A phenylalanine on one of the target's helices lies in the middle of this binding site, with other greasy side chains around it and charged ones toward the edges. The target is an RCK N-terminal domain-containing protein from Campylobacterales, possibly just one domain of it, and the binder is a 63-residue helical minibinder. All structures and binding effects here come from computation, not from experiments.

Target sequence: MKIFGHPWIMSEKFYVVMSKEDILQTAPNSMITIGSIHQSSMRELAWYCQENGLRYSLEVKSMYEAIFANLMGCTFAICDSRLAQELMPIAQNYLFDMQVLVYTEEHNDTKMVESLAKIGVDGLIYREAFVVPSNL

Starting binder: MTIEEALKRLLQRLAEAEEEDSEQVVYEAILEMMEEGFPQSDERKVFNAAMSVMREREEASSN

Predicted complex (target, then binder):
Amino acid sequence: MKIFGHPWIMSEKFYVVMSKEDILQTAPNSMITIGSIHQSSMRELAWYCQENGLRYSLEVKSMYEAIFANLMGCTFAICDSRLAQELMPIAQNYLFDMQVLVYTEEHNDTKMVESLAKIGVDGLIYREAFVVPSNL
Amino acid sequence: MTIEEALKRLLQRLAEAEEEDSEQVVYEAILEMMEEGFPQSDERKVFNAAMSVMREREEASSN
């Protein structure tokens, strides 16, 4: 199980983007993080990443967003634990290439980590993993 | 059902649907293909064709 943003574990950063300009400011091979594809602007960013061979993650809030995210070819879907419980049986049964990360705020919740490992999520991601682009 | 039949059925449903229902129409079609055991490469082809149609409709509506 992968862990991103935990203070005891080195992990890559997830760069939150709202525009193509934000993407262009990221270093090569950065993990680009895009919001809900219900918004056409977010879908356009995901397509831009796909067309240019960029790695990207999508925030997903429903089963249909997760299924679409897998078909669009994102690397990680980022969701809450409630959706992950519903999503993981489907992702495992249909052999999704996309990996599922559960967003969590509590670094020391061993019971939650155990329960998520049992349902087979691909990883956990904490708030500290995210980087929001800003003017330097 | 073949991938060509799946695509035709989806595009007909999409043409009849209101723009706000388009995502649900695509979702249901993809679920049907998954349940029938289509490989993900076929699902992706149908999905990409449907998304292209939705993209064109959004452009026409915005003009």
């Amino acid at each position: 199980m992968k862990i991103f943003g935990h203070p005891w574990i080195m992990s890559e950063k997830f760069y939150v983007v709202m525009s193509k300009e934000d993407i262009l400011q990221t270093a090569p091979n950065s993990m680009i993080t895009i919001g809900s594809i219900h918004q056409s602007s977010m879908r356009e960013l995901a397509w831009y990443c796909q067309e240019n061979g960029l790695r990207y993650s999508l925030e997903v809030k429903s089963m249909y967003e997760a299924i679409f995210a897998n078909l669009m070819g994102c690397t990680f879907a980022i969701c809450d634990s409630r959706l992950a419980q519903e999503l993981m049986p489907i992702a495992q049964n249909y052999l999704f290439d996309m990996q599922v990360l559960v967003y969590t705020e509590e670094h020391n919740d061993t019971k939650m980590v155990e329960s998520l490992a049992k349902i087979g999520v691909d990883g956990l991601i904490y708030r500290e993993a995210f980087v929001v682009p800003s003017n330097l | 059902m073949t991938i060509e039949e799946a695509l035709k059925r989806l595009l007909q449903r999409l043409a009849e649907a209101e723009e706000e229902d388009s995502e649900q129409v695509v979702y249901e079609a993809i679920l049907e293909m998954m349940e029938e055991g289509f490989p993900q490469s076929d699902e992706r082809k149908v999905f990409n064709a449907a998304m292209s149609v939705m993209r064109e409709r959004e452009e026409a509506s915005s003009n």

That phenylalanine is the target's F68, and the binder's V26, Y27 and F47 gather around it. The binder's second and third helices supply the interface. Each round makes one or two replacements in the template, the highest-ranked design up to that point, and is judged against it.

## Round 1: M34D

The replacement M34D is expected to reduce affinity sharply. M34, on the binder's second helix, rests against the target's I67, Y94 and F96, while the aspartate variant cannot be placed reliably on the target. A short, charged side chain probably fills this greasy patch poorly and is costly to strip of water.

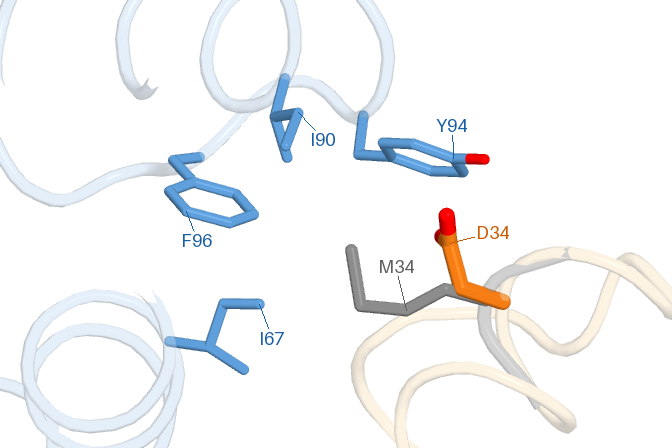
M34D laid onto the earlier pose near the target's I67, I90, Y94 and F96, with the old side chain gray, the new one orange and target residues blue. Throughout, dashed lines are the polar contacts of just the one model drawn; the description keeps to bonds found in a majority of the models.

## Round 2: Y27F and F47E

Together, Y27F and F47E rank far worse. In the template, the binder's Y27 lies against the target's Y64, I67 and F68, and F47, on the third helix, meets F68, L71 and M72. The variant has no dependable binding geometry. A charge in place of a ring is a plausible cause, but this round cannot separate that from the loss of the tyrosine hydroxyl.

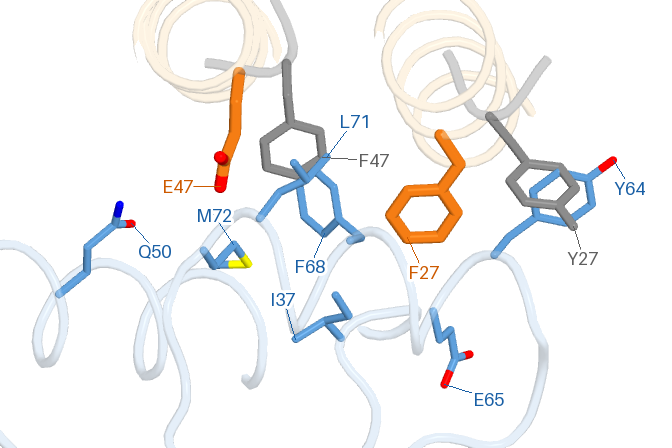
Y27F and F47E, with target residues including Y64, F68, L71 and M72.

## Round 3: E23D

E23D is expected to help greatly. The glutamate, on the binder's second helix, forms a hydrogen bond to the target's H38 and a salt bridge with R43. Aspartate gives up H38, keeps the salt bridge and settles against Y64 and F68.

Elsewhere, the binder's R44 gains contact with the target's L71 and its M51 with F68, although its E58 loses a salt bridge to R43. The same charge on a shorter side chain seems to let the helices sit more snugly. This design becomes the template.

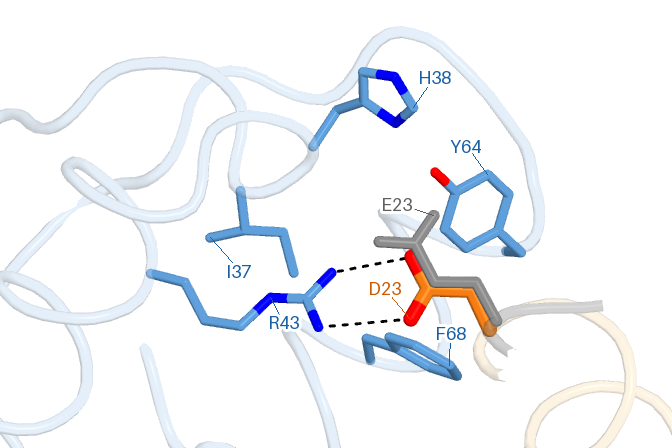
E23D with the target's H38, R43, Y64 and F68.

## Round 4: Q40E

With Q40E, the design ranks worse. Q40, on the binder's third helix, hydrogen-bonds to the target's N70 and to the backbone of Y94 and L95. Glutamate loses those bonds and brings a negative charge near the target's D97, which likely repels it.

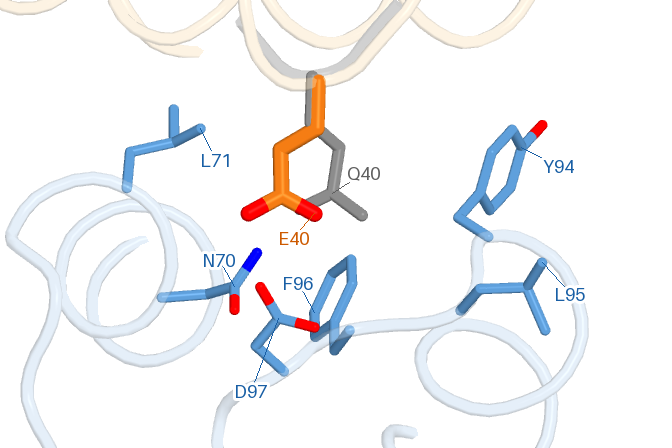
Q40E with the target's N70, Y94, L95, F96 and D97.

## Round 5: D23E and Y27F

Combining D23E with Y27F is expected to hurt badly. In the template, the binder's D23 pairs with the target's R43, and Y27 spreads across M63, Y64, I67 and F68. The variant has no trustworthy pose.

Restoring glutamate undoes round 3, so this is simply the starting binder with Y27F. Since the starting binder does form a defined interface, the hydroxyl appears to matter, though the contacts do not show why.

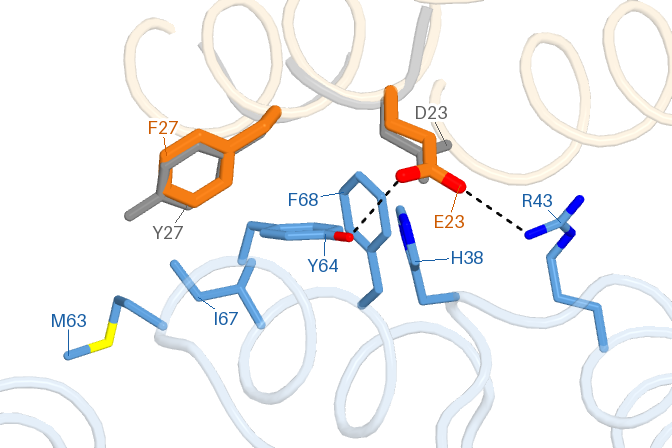
D23E and Y27F with the target's H38, R43, M63, Y64, I67 and F68.

## Round 6: E35M and F47M

The pair E35M and F47M ranks far below the template. The binder's E35, on the second helix, only grazes the target's Y94, whereas F47 is well seated against F68, L71 and M72. With both replaced, the binder's placement becomes uncertain. Methionine may be a poor substitute for a flat, rigid ring, but neither change is tested alone.

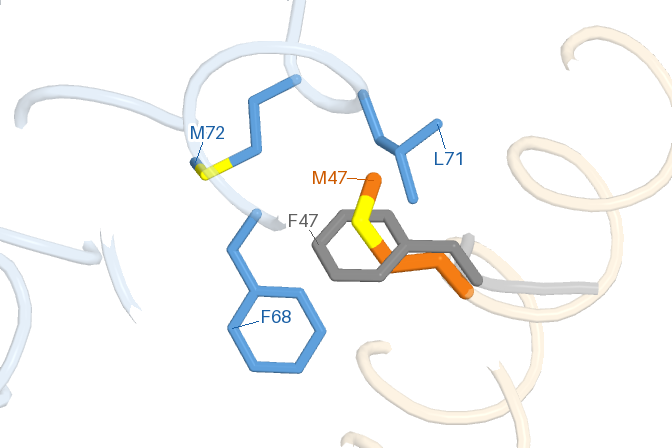
F47M with the target's F68, L71 and M72.

## Round 7: Q40M

Q40M is expected to enhance affinity. The binder gives up the glutamine's hydrogen bonds to the target's N70, Y94 and L95, and the methionine lies against F96 instead. Hydrophobic contact apparently more than repays those bonds, which also suggests that charge was the main trouble with glutamate in round 4. The template now carries E23D and Q40M.

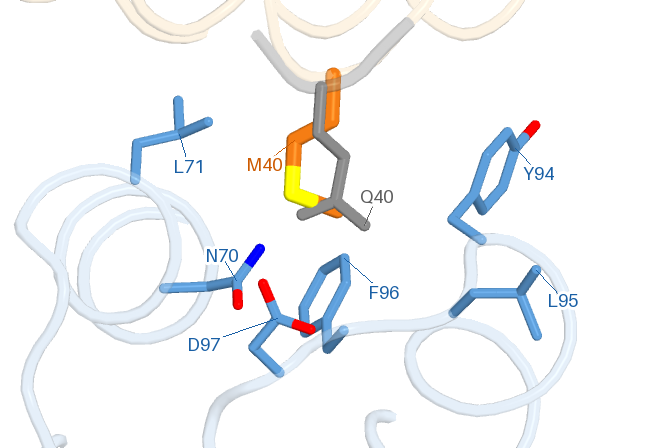
Q40M with the target's N70, Y94, L95, F96 and D97.

## Round 8: F47R

A large drop in predicted affinity follows F47R. The binder loses the ring that meets the target's F68, L71 and M72, and no convincing complex emerges. Arginine is large, but its charged tip probably suits this nonpolar surface poorly. Here position 47 changes alone, so the effect can be assigned to it.

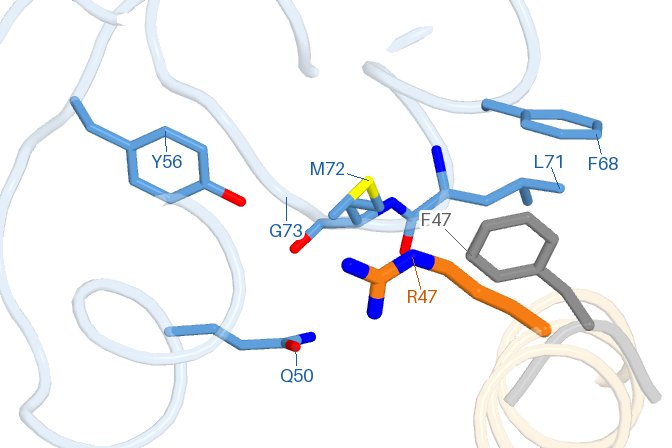
F47R laid onto the earlier pose, with target residues including F68, L71 and M72.

## Round 9: R44E

R44E ranks far worse. The arginine, on the binder's third helix, hydrogen-bonds to the backbone of the target's N70 and L71 and leans on L71. With glutamate, the pose is unresolved. Arginine can donate hydrogen bonds to backbone carbonyl oxygens and glutamate cannot, so an anchor is probably lost.

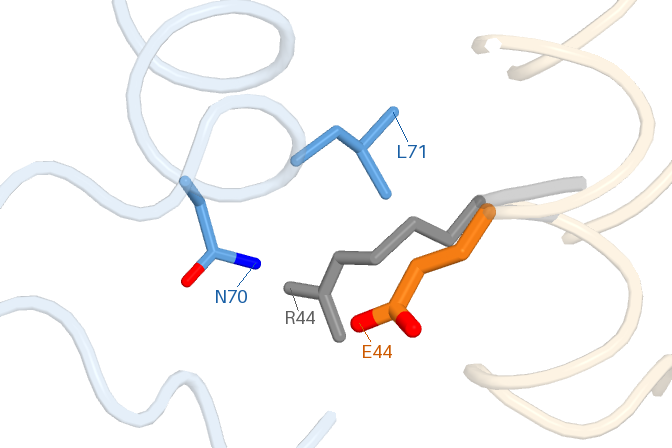
R44E with the target's N70 and L71.

## Round 10: Y27T

Y27T is expected to hurt severely. The binder's tyrosine covers the target's M63, Y64, I67 and F68, while the threonine variant finds no reliable fit. Threonine has a hydroxyl but little reach, and it tends to be unfavorable in helices. Taken with round 5, this suggests that the position needs both the ring and its hydroxyl.

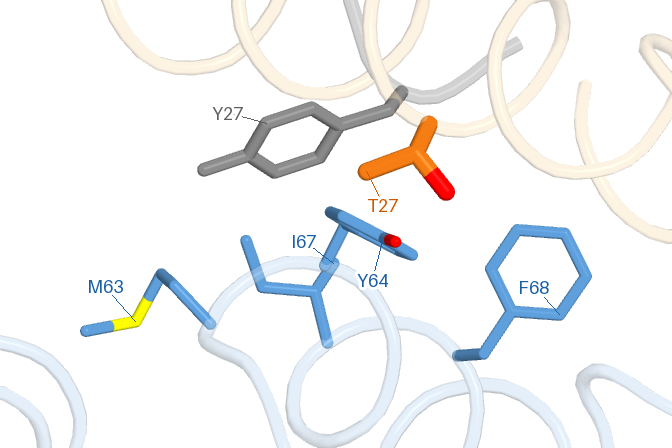
Y27T with the target's M63, Y64, I67 and F68.

## Round 11: R44Y

Replacement R44Y sends the design far down the ranking. The binder's arginine holds the target's backbone at N70 and L71, and with tyrosine there is no well-defined complex. Bulk and a hydroxyl evidently do not stand in for a flexible chain with a positive, hydrogen-donating tip.

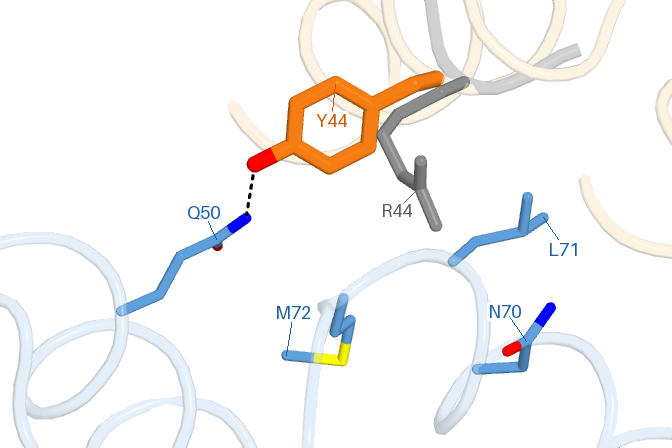
R44Y with the target's Q50, N70, L71 and M72.

## Round 12: Q24M and M54V

Q24M and M54V together rank better. The binder's Q24, on the second helix, has no lasting contact with the target, but methionine reaches Y64. Position 54, on the third helix, only brushes the target's R43 with either side chain.

The binder's M51 also gains contact with R43, and its E58 no longer sits near the similarly charged E44 of the target. Added cover on Y64 is a reasonable explanation, but the credit belongs to the pair. Both replacements join the template.

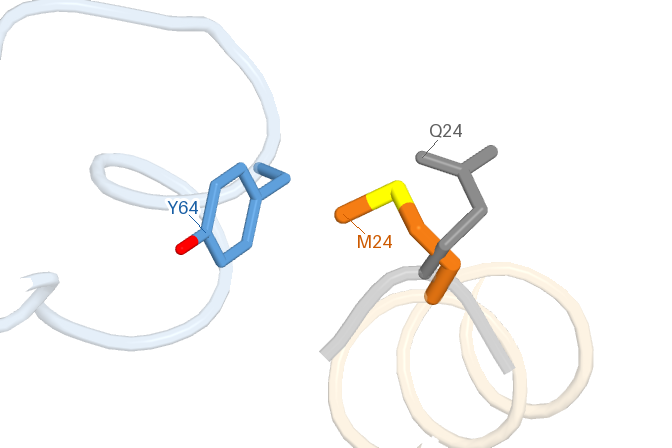
Q24M with the target's Y64.

## Round 13: N48L

N48L is expected to reduce affinity. The asparagine, on the binder's third helix, just skims the target's Q50, while leucine presses against W47. The binder's F47 also gains contact with W47, its M40 reaches the target's D97, and its R44 forms a salt bridge with D97.

In exchange, the binder's M24, M51 and R55 lose their contacts with the target's Y64, R43 and E44, respectively. The binder appears to shift, giving up more at one end of the site than it gains at the other.

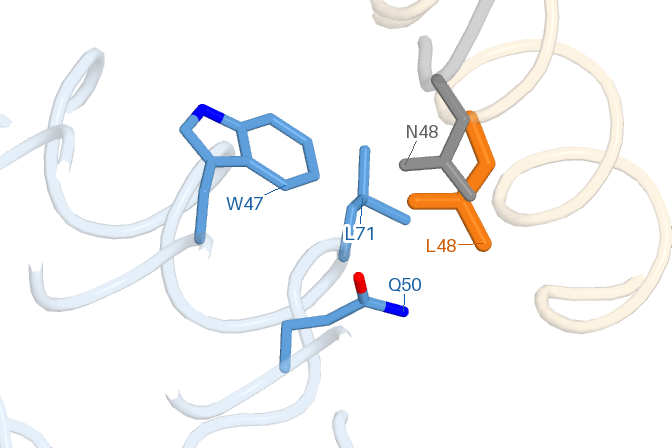
N48L with the target's W47, Q50 and L71.

## Round 14: R44G

For R44G, the ranking is far worse. Glycine removes the binder side chain that bonds to the target's N70 and L71 backbone, and the pose becomes unreliable. It may also loosen the helix. Acidic, aromatic and minimal replacements all fare poorly, which points to a need for arginine's own interactions.

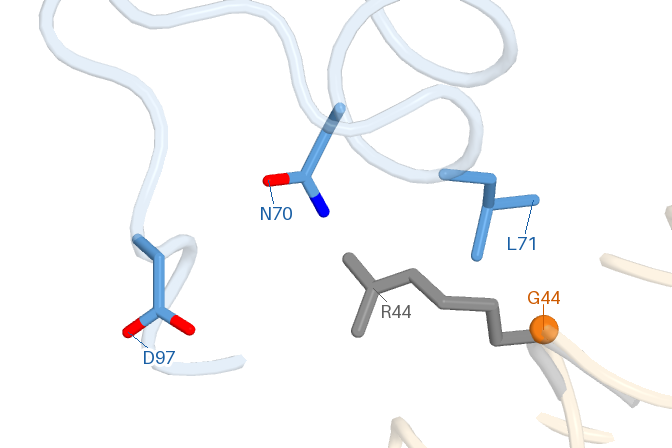
R44G with the target's N70, L71 and D97.

## Round 15: L11K and N48L

L11K with N48L is expected to hurt a great deal. The binder's L48 again meets the target's W47, with much the same gains and losses as in round 13. Position 11, on the first helix, has no sustained target contact as leucine or lysine.

N48L alone costs less, so L11K seems to add a penalty that the contacts do not explain. Perhaps lysine disturbs the binder's own hydrophobic core.

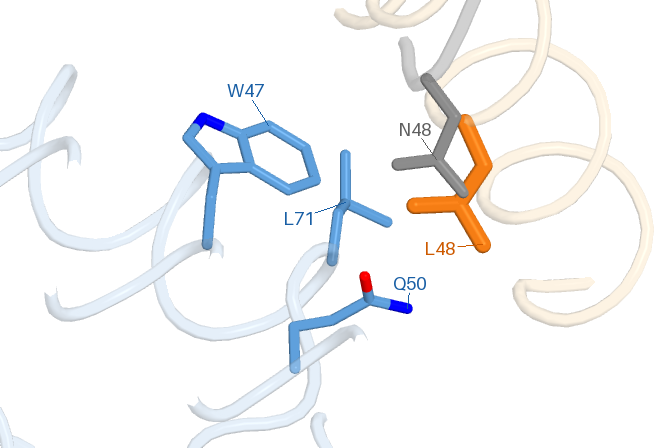
N48L with the target's W47, Q50 and L71.

## Round 16: K8Q

K8Q leaves the ranking essentially unchanged. Neither side chain at this position on the binder's first helix engages the target steadily, which fits the neutral result. The template keeps K8.

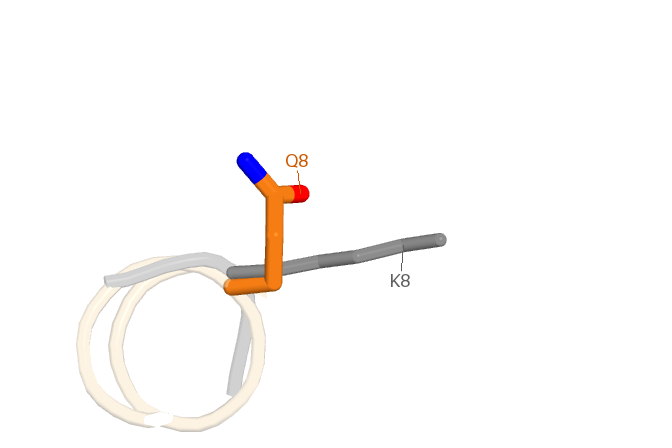
K8Q, with no target residue close enough to draw.

## Round 17: Q12R

Q12R ranks about level with the template. This position is also on the binder's first helix, and neither glutamine nor arginine makes a lasting target contact. The replacement is not kept.

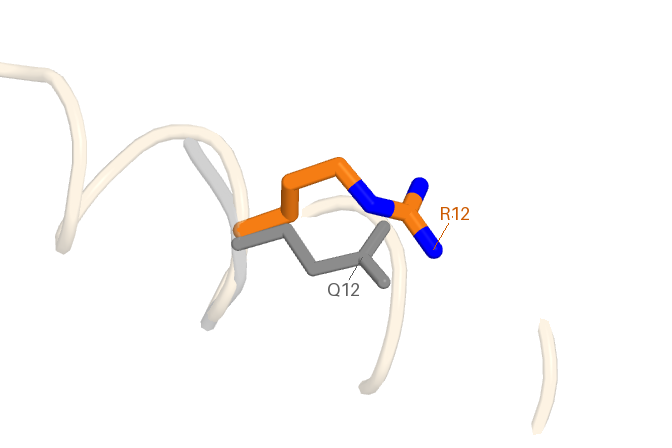
Q12R, with no target residue close enough to draw.

## What this target wants

The best design is the template from round 12, carrying E23D, Q24M, Q40M and M54V. It ranks far above the starting binder, and its interface is predicted with confidence.

Final binder: MTIEEALKRLLQRLAEAEEEDSDMVVYEAILEMMEEGFPMSDERKVFNAAMSVVREREEASSN

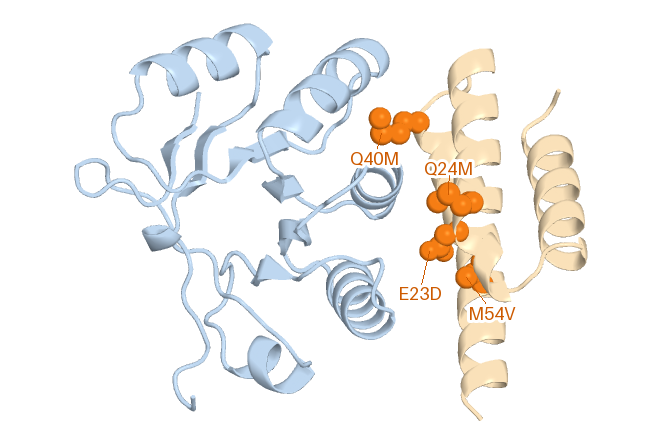
The final complex, with the target pale blue, the binder pale orange and the side chains that differ from the start as orange spheres.

The predictions favor a hydrophobic center. The binder's Y27 covers the target's M63, Y64, I67 and F68, its F47 meets F68, L71 and M72, and its M34 meets I67, Y94 and F96. The binder's V26, I30 and M51 add to this surface but are never varied. Methionine at binder position 40 extends it to the target's F96, and methionine at 24 reaches Y64, though that replacement is tested only with M54V.

Around the center, the predictions favor precisely placed polar groups. Binder position 23 does best with a short acid, which in the final model pairs with the target's R43 and hydrogen-bonds to Y64. Position 44 calls for arginine to hold the target's backbone at N70 and L71. The binder's R55, also untested, forms salt bridges with the target's E44 and E51.

The predictions argue against charge at binder positions 34 and 47, an acid at 40 near the target's D97, leucine at 48, trimming Y27 or replacing R44. On the first helix, the changes at 8 and 12 make little difference, while L11 is probably best left alone.